Q: The target is an ABM domain-containing protein from Paenibacillus, with the sequence: MYICFVEYKIEDRYLNAYRDFMKEAKGQYSNMNIYEGTDQHGLFVELWQSESGEGAQQIKEERCSEHSSFAAVGEWISGGASKLHAWVFKPF

The starting minibinder is: SKERAEALYEEAIELARELAKAEGKDPLFRTLGKILIKMLEEYDPDSEDYEEFLEDQVEIARRALKRYREKLAQQ

Predicted complex (target, then binder):
Amino acid sequence: MYICFVEYKIEDRYLNAYRDFMKEAKGQYSNMNIYEGTDQHGLFVELWQSESGEGAQQIKEERCSEHSSFAAVGEWISGGASKLHAWVFKPF
Amino acid sequence: SKERAEALYEEAIELARELAKAEGKDPLFRTLGKILIKMLEEYDPDSEDYEEFLEDQVEIARRALKRYREKLAQQ
Repeated sequence: MYICFVEYKIEDRYLNAYRDFMKEAKGQYSNMNIYEGTDQHGLFVELWQSESGEGAQQIKEERCSEHSSFAAVGEWISGGASKLHAWVFKPF
Repeated sequence: SKERAEALYEEAIELARELAKAEGKDPLFRTLGKILIKMLEEYDPDSEDYEEFLEDQVEIARRALKRYREKLAQQ
């Protein structure tokens, strides 16, 4: 199982709105789990799953693209959308 | 200024209301519209960052509507 790992920090003033948005968004994607940081306030991590490296790479590209449904809320990311980071991991 | 803030608010809320009526396979446009309306109604207009807050929501709503309309045109 390959993983696309995505991380970003949400500005405090947008946290409640972002949580509401992601509660709806996560219900649309059975292959994604989202987590809030317990030590870093406002940090979010998304773990996307794919059976192939190519599939995980496509997820990364779509998640980082301006065409993503998530791209619209990029203004809520601390430091702007460019501070979203993503990586693909292969199974060990 | 208060005049600029009023103009930004009217643009943001108008765009958010249009998003909240969005239809189609991707419900996130409609969800975003509803969230933006709630934020605009609840945000403290006396906050020091009020104009910046409004500018952010206008930009978000404009980008989301553009994407929504592009997806409709693909049908």

A: Every structure and binding outcome here is a computed prediction, not a measurement.

Q: Does D26K+R63E in the binder cost us anything in binding?

A: Yes, predicted binding falls sharply. The binder's loop residue Asp26 hydrogen-bonds to target Ser69, which lysine only grazes. On binder helix 3, Arg63 forms a salt bridge with target Glu75, whereas glutamate shares that residue's charge and finds no stable partner. Either loss could matter, and the starting design remains the baseline.

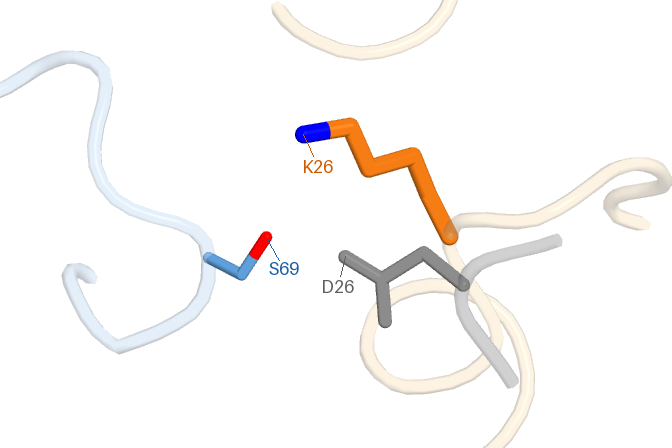
D26K is shown with target Ser69, with the old side chain in gray, the new one in orange and the target in blue. In every panel, a dashed line is a polar contact in that particular model; a bond that most other predictions lack is treated as absent in the text.

Q: Does Q57N make a better or a worse binder?

A: A much better one, the prediction says, and it becomes the baseline. Gln57 on binder helix 3 hydrogen-bonds to target Tyr14 and Trp76; the shorter asparagine gives up both bonds and just brushes Tyr14. Elsewhere, binder Leu28, Phe29 and Leu32 gain packing against target Phe70, Ser69 and Ala72, respectively, while a few other contacts go. The shorter side chain may let the binder settle more favorably.

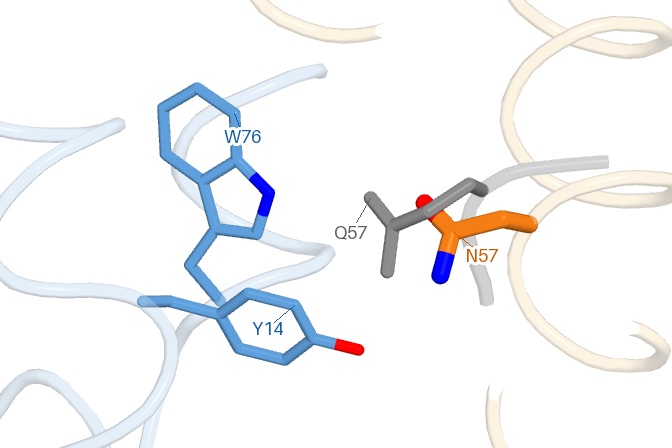
Q57N is shown with target Tyr14 and Trp76.

Q: How would I35R+R67Y change engagement with the target?

A: It greatly weakens predicted engagement, leaving no reliable model of the complex. In the baseline, Ile35 on binder helix 2 lies against target Ala17, Asp20 and Phe21. Arg67 on helix 3 hydrogen-bonds to the target's Glu66 backbone, rests on Ala71 and pairs with Glu75. Charging a largely hydrophobic contact and removing a salt bridge are both plausible causes.

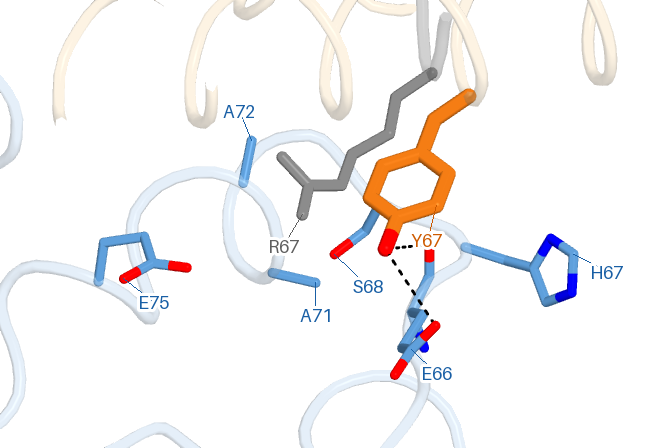
R67Y is shown with target Glu66, Ala71, Glu75 and nearby residues.

Q: Does K71P strengthen or weaken the complex?

A: It weakens the modeled complex considerably. Lys71, late in binder helix 3, leans on target His67, and proline makes no lasting contact. The salt bridge from binder Arg67 to target Glu75 also disappears. Proline cannot donate a backbone hydrogen bond, so it may distort this end of the helix.

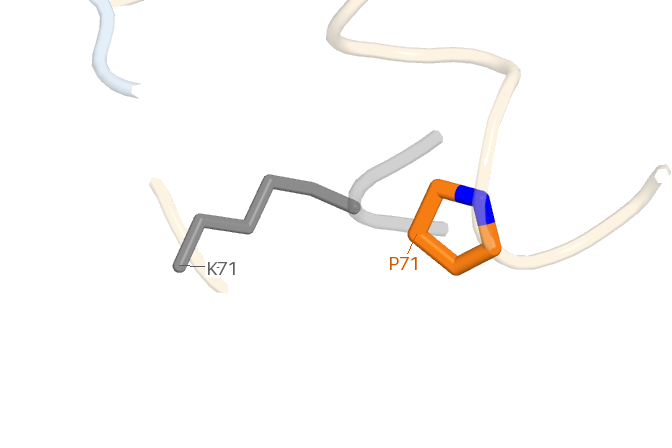
K71P is shown with the old binder laid onto the new pose and no target residue close enough to draw.

Q: Is there a binding cost to F29Y+L32Y?

A: Yes, predicted binding drops. On binder helix 2, Phe29 packs against target Ser69, while tyrosine only skims His67 and Ser68. Leu32 nestles among target Phe21, Ala72 and Trp76, and its replacement loses Phe21. That hydrophobic patch may suit leucine better than a large ring with a polar tip, though the two mutations share the result.

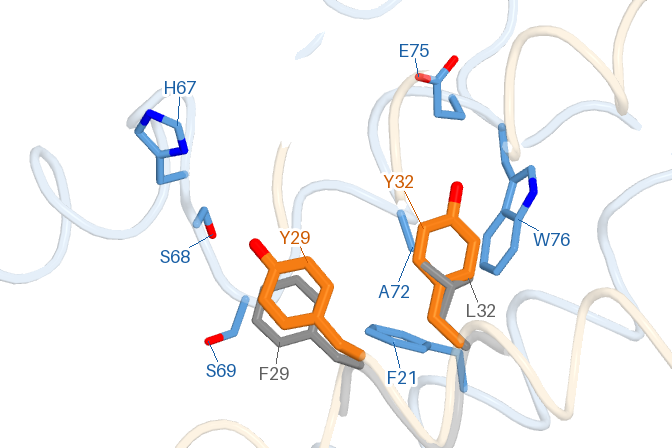
L32Y and F29Y are shown with target Phe21, Ser69, Ala72, Trp76 and nearby residues.

Q: Is the binder better or worse with Y43E+D49F?

A: Worse, by prediction. Both positions lie in a binder loop near target Arg13, which Tyr43 touches lightly and Asp49 holds in a salt bridge. Neither replacement keeps a steady contact, so the new glutamate does not take over the lost charge pairing. An acid apparently needs the right placement to help.

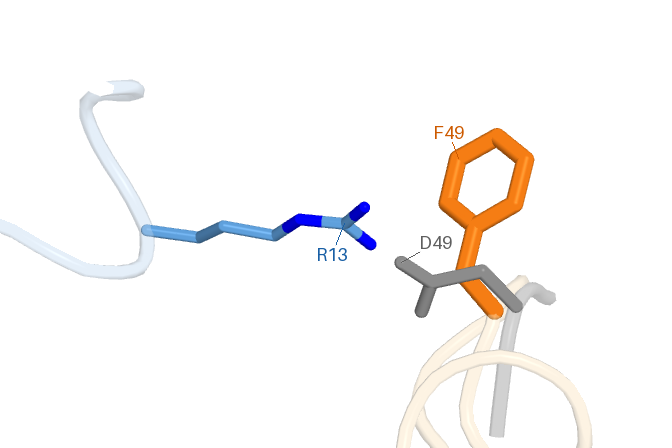
D49F is shown with target Arg13.

Q: What does R67E do to engagement?

A: It weakens it markedly in the model. Glutamate hydrogen-bonds to and packs against target His67, but arginine's contacts with Glu66, Ala71 and Glu75 are gone, as is the hydrogen bond from binder Glu70 to target His67. As a lone mutation, it suggests that this acidic stretch of the target prefers a long, positive side chain.

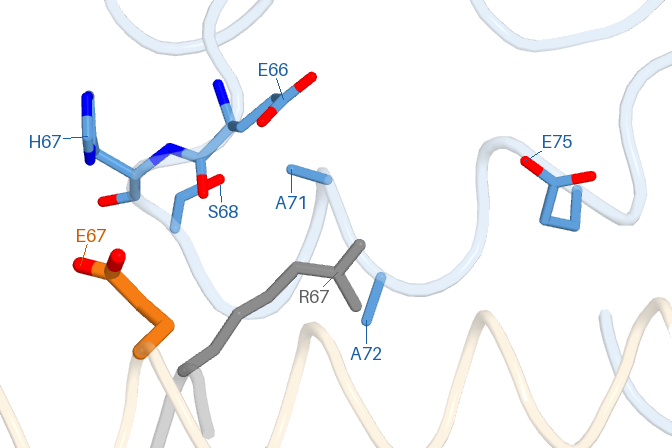
R67E is shown with target Glu66, His67, Ala71, Glu75 and nearby residues.

Q: Is the complex stronger or weaker with R63I?

A: Far weaker in the prediction, with no dependable bound arrangement. Isoleucine has neither the charge nor the reach for the salt bridge that binder Arg63 makes with target Glu75. Nothing else is mutated, so Arg63 matters in its own right, probably through that pairing.

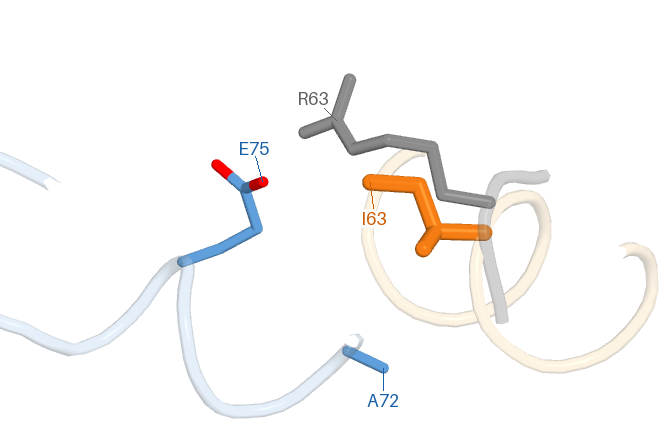
R63I is shown with target Ala72 and Glu75.

Q: Do we give up any binding with I35Y+R63K?

A: Yes, a great deal is predicted to go, and the binder cannot be placed with confidence. Tyrosine may crowd the spot that binder Ile35 fills against target Ala17, Asp20 and Phe21. Lysine keeps the charge of binder Arg63 but lacks its forked hydrogen-bonding group for target Glu75. Whether lysine alone would be tolerated stays open.

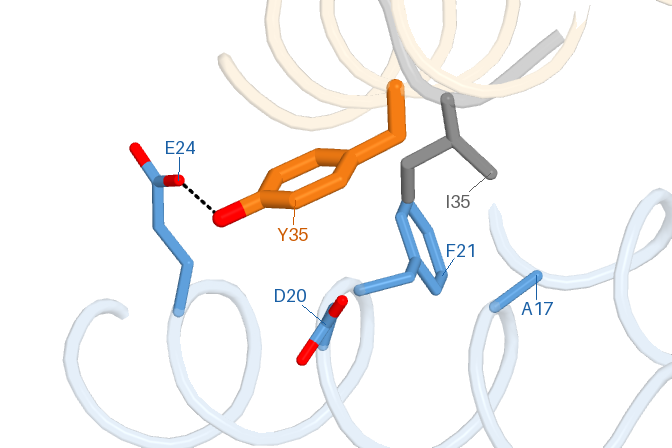
I35Y is shown with target Ala17, Asp20, Phe21 and Glu24.

Q: Would L32E+M39F give a better or a worse binder?

A: A much worse predicted binder. Glutamate at binder position 32 keeps target Ala72 but loses Phe21 and Trp76, likely because a charge sits poorly against aromatic rings. Further along helix 2, Met39 covers target Tyr14 and Ala17, while the stiffer phenylalanine reaches only Tyr14. The salt bridge from binder Asp49 to target Arg13 also breaks.

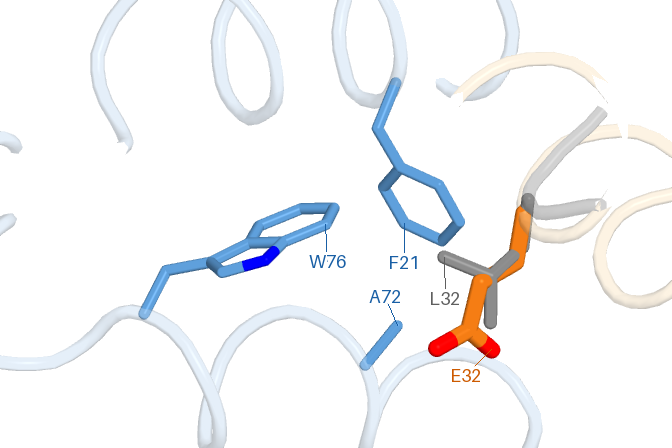
L32E is shown with target Phe21, Ala72 and Trp76.

Q: How does D26G affect engagement?

A: Computed engagement weakens substantially. Glycine has no side chain to replace the hydrogen bond from binder Asp26 to target Ser69, and nearby packing shifts: binder Phe29 leaves Ser69, and Leu28 trades target Glu24 for Ser69. Aspartate probably anchors this loop, and glycine's flexibility may add to the loss.

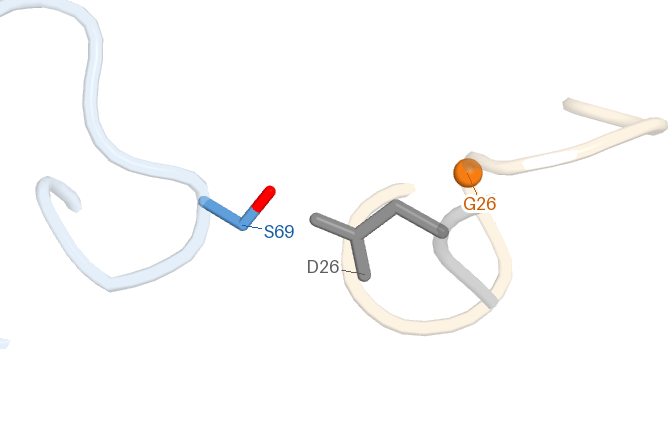
D26G is shown with target Ser69.

Q: Does L28Y+F53Y tighten or loosen the complex?

A: It is predicted to loosen it severely, and no trustworthy pose emerges. Leu28 on binder helix 2 is surrounded by target Phe21, Glu24, Ala25 and Phe70, whereas Phe53 on helix 3 merely grazes target Arg13. Overfilling the leucine's site is the likelier explanation, but this pair cannot establish it.

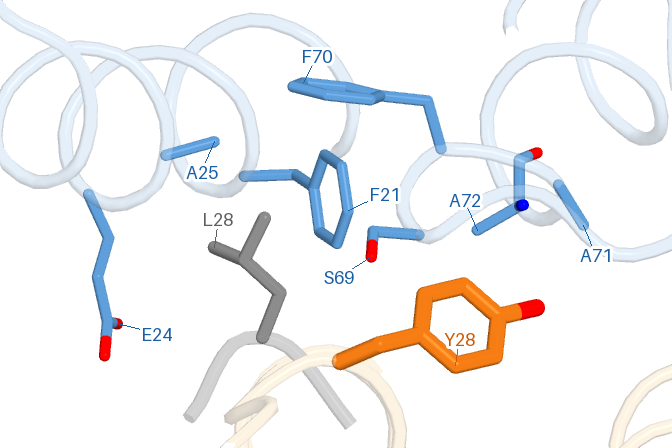
L28Y is shown with target Phe21, Glu24, Ala25, Phe70 and nearby residues.

Q: Does F53Y+R67H cost any binding?

A: Yes, the predicted loss is large. Binder Tyr53 now packs against target Tyr14. Histidine at binder position 67 keeps the hydrogen bond to the target's Glu66 backbone and rests on Glu66 and His67, but loses Ala71 and the Glu75 salt bridge. Being shorter and mostly uncharged, it seems a poor substitute for arginine, though F53Y may contribute.

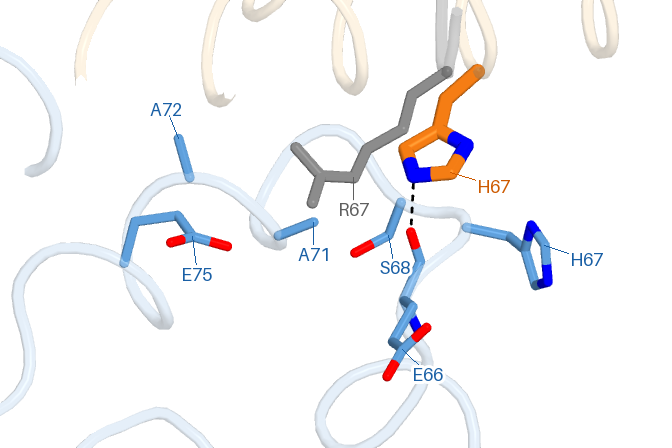
R67H is shown with target Glu66, His67, Ala71, Glu75 and nearby residues.

Q: Does R67T+K71Y improve or worsen the binder?

A: It worsens predicted binding. The small threonine packs against target His67 and Ser68 without making any of arginine's contacts, and tyrosine drops the contact of binder Lys71 with target His67. The missing Glu75 salt bridge is again a likely factor. The contacts do not explain why this loss is milder than in the other Arg67 designs.

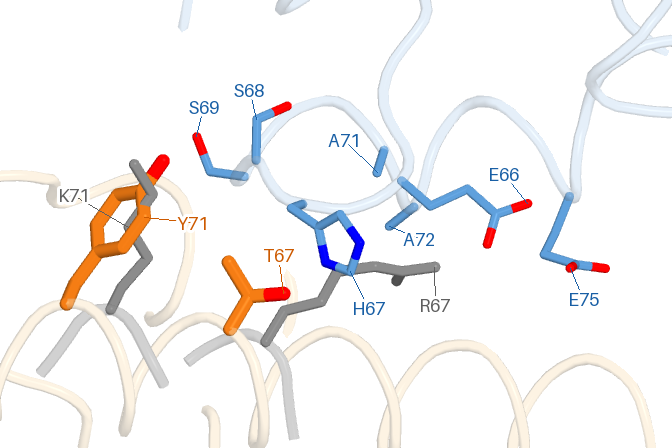
R67T and K71Y are shown with target Glu66, His67, Ser68, Glu75 and nearby residues.

Q: How would P27K+D56A change engagement?

A: It strengthens predicted engagement, and both mutations join Q57N in the baseline. At the start of binder helix 2, Pro27 packs against target Gln28; lysine makes a backbone hydrogen bond to it instead, and binder Asp26 gains a bond to Gln28 too. On helix 3, alanine gives up the salt bridge from Asp56 to target Arg13 and only brushes Tyr14. The new hydrogen bonds may outweigh that loss, or it may help to remove an acid that sat near target Glu75 in the starting design. Neither mutation can take sole credit.

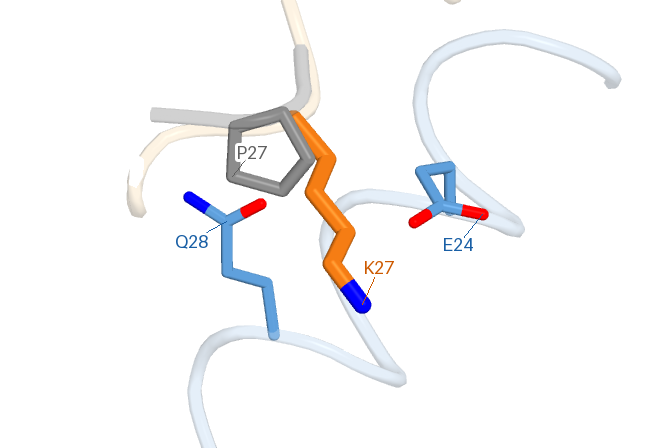
P27K is shown with target Glu24 and Gln28.

Q: Does K25R strengthen or weaken the complex?

A: Neither; predicted binding is about the same, so the baseline keeps lysine. Both side chains at this binder loop position are positive and make only glancing contact with target Gln28, so little changes at the interface.

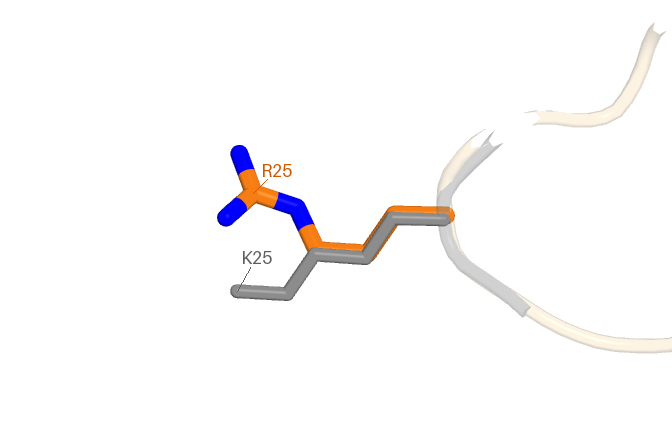
K25R is shown with no target residue close enough to draw.

Q: Do we pay for D49S+F53L in binding?

A: Yes, heavily, according to the model. Serine loses the salt bridge from binder Asp49 to target Arg13, and the bridge from binder Glu52 to that arginine goes too. Leucine packs against Arg13, where Phe53 only skims Arg13 and Tyr14, but this apparently cannot replace two charge pairs.

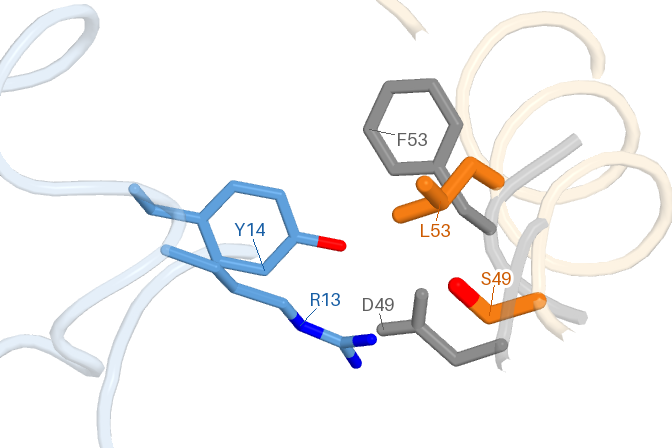
F53L and D49S are shown with target Arg13 and Tyr14.

Q: Is K25S+I35K a better or a worse binder?

A: A far worse one in the prediction, with no credible placement on the target. Binder Lys25 has little contact to lose, so suspicion falls on putting lysine where Ile35 meets target Ala17 and Phe21, even with Asp20 nearby. Arginine, tyrosine and lysine here all accompany the same collapse, though each comes with a second mutation.

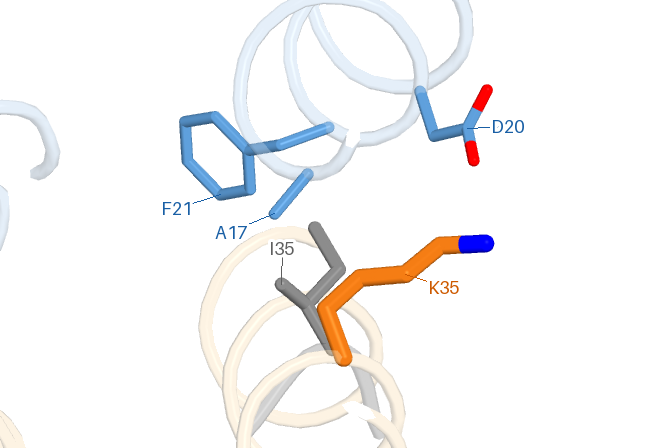
I35K is shown with target Ala17, Asp20 and Phe21.

Q: Which design is best overall?

A: The one carrying P27K+D56A+Q57N, which has a confidently modeled interface and is predicted to bind far better than the start. Its sequence is: SKERAEALYEEAIELARELAKAEGKDKLFRTLGKILIKMLEEYDPDSEDYEEFLEANVEIARRALKRYREKLAQQ

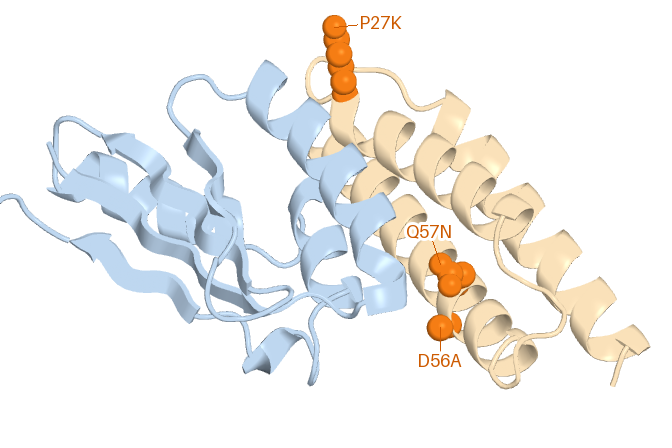
The final complex is shown with the target in pale blue, the binder in pale orange and side chains that differ from the start as orange spheres.

Q: What does this target want from a binder?

A: The predictions favor a stripe of nonpolar, nonaromatic side chains on binder helix 2. Leu28, Leu32, Ile35 and Met39 cover a target surface that includes Tyr14, Ala17, Phe21, Ala25, Phe70, Ala72 and Trp76. Designs putting rings or charges at these positions fare worse, although all are double mutants.

Around that stripe, they favor matched polar partners. Single mutations support binder Arg63 and Arg67 facing target Glu75, and binder Asp26 facing target Ser69. Paired mutations suggest keeping binder Asp49, which joins Glu52 in holding target Arg13. In the final model, binder Lys38 also pairs with target Asp20, and binder Glu70 bonds to target His67.

Not every polar contact is worth keeping: the predictions prefer the shorter asparagine at binder position 57, and lysine at 27 together with alanine at 56. They argue against removing or reversing the charges at 26, 49, 63 and 67, and against proline at 71 in helix 3.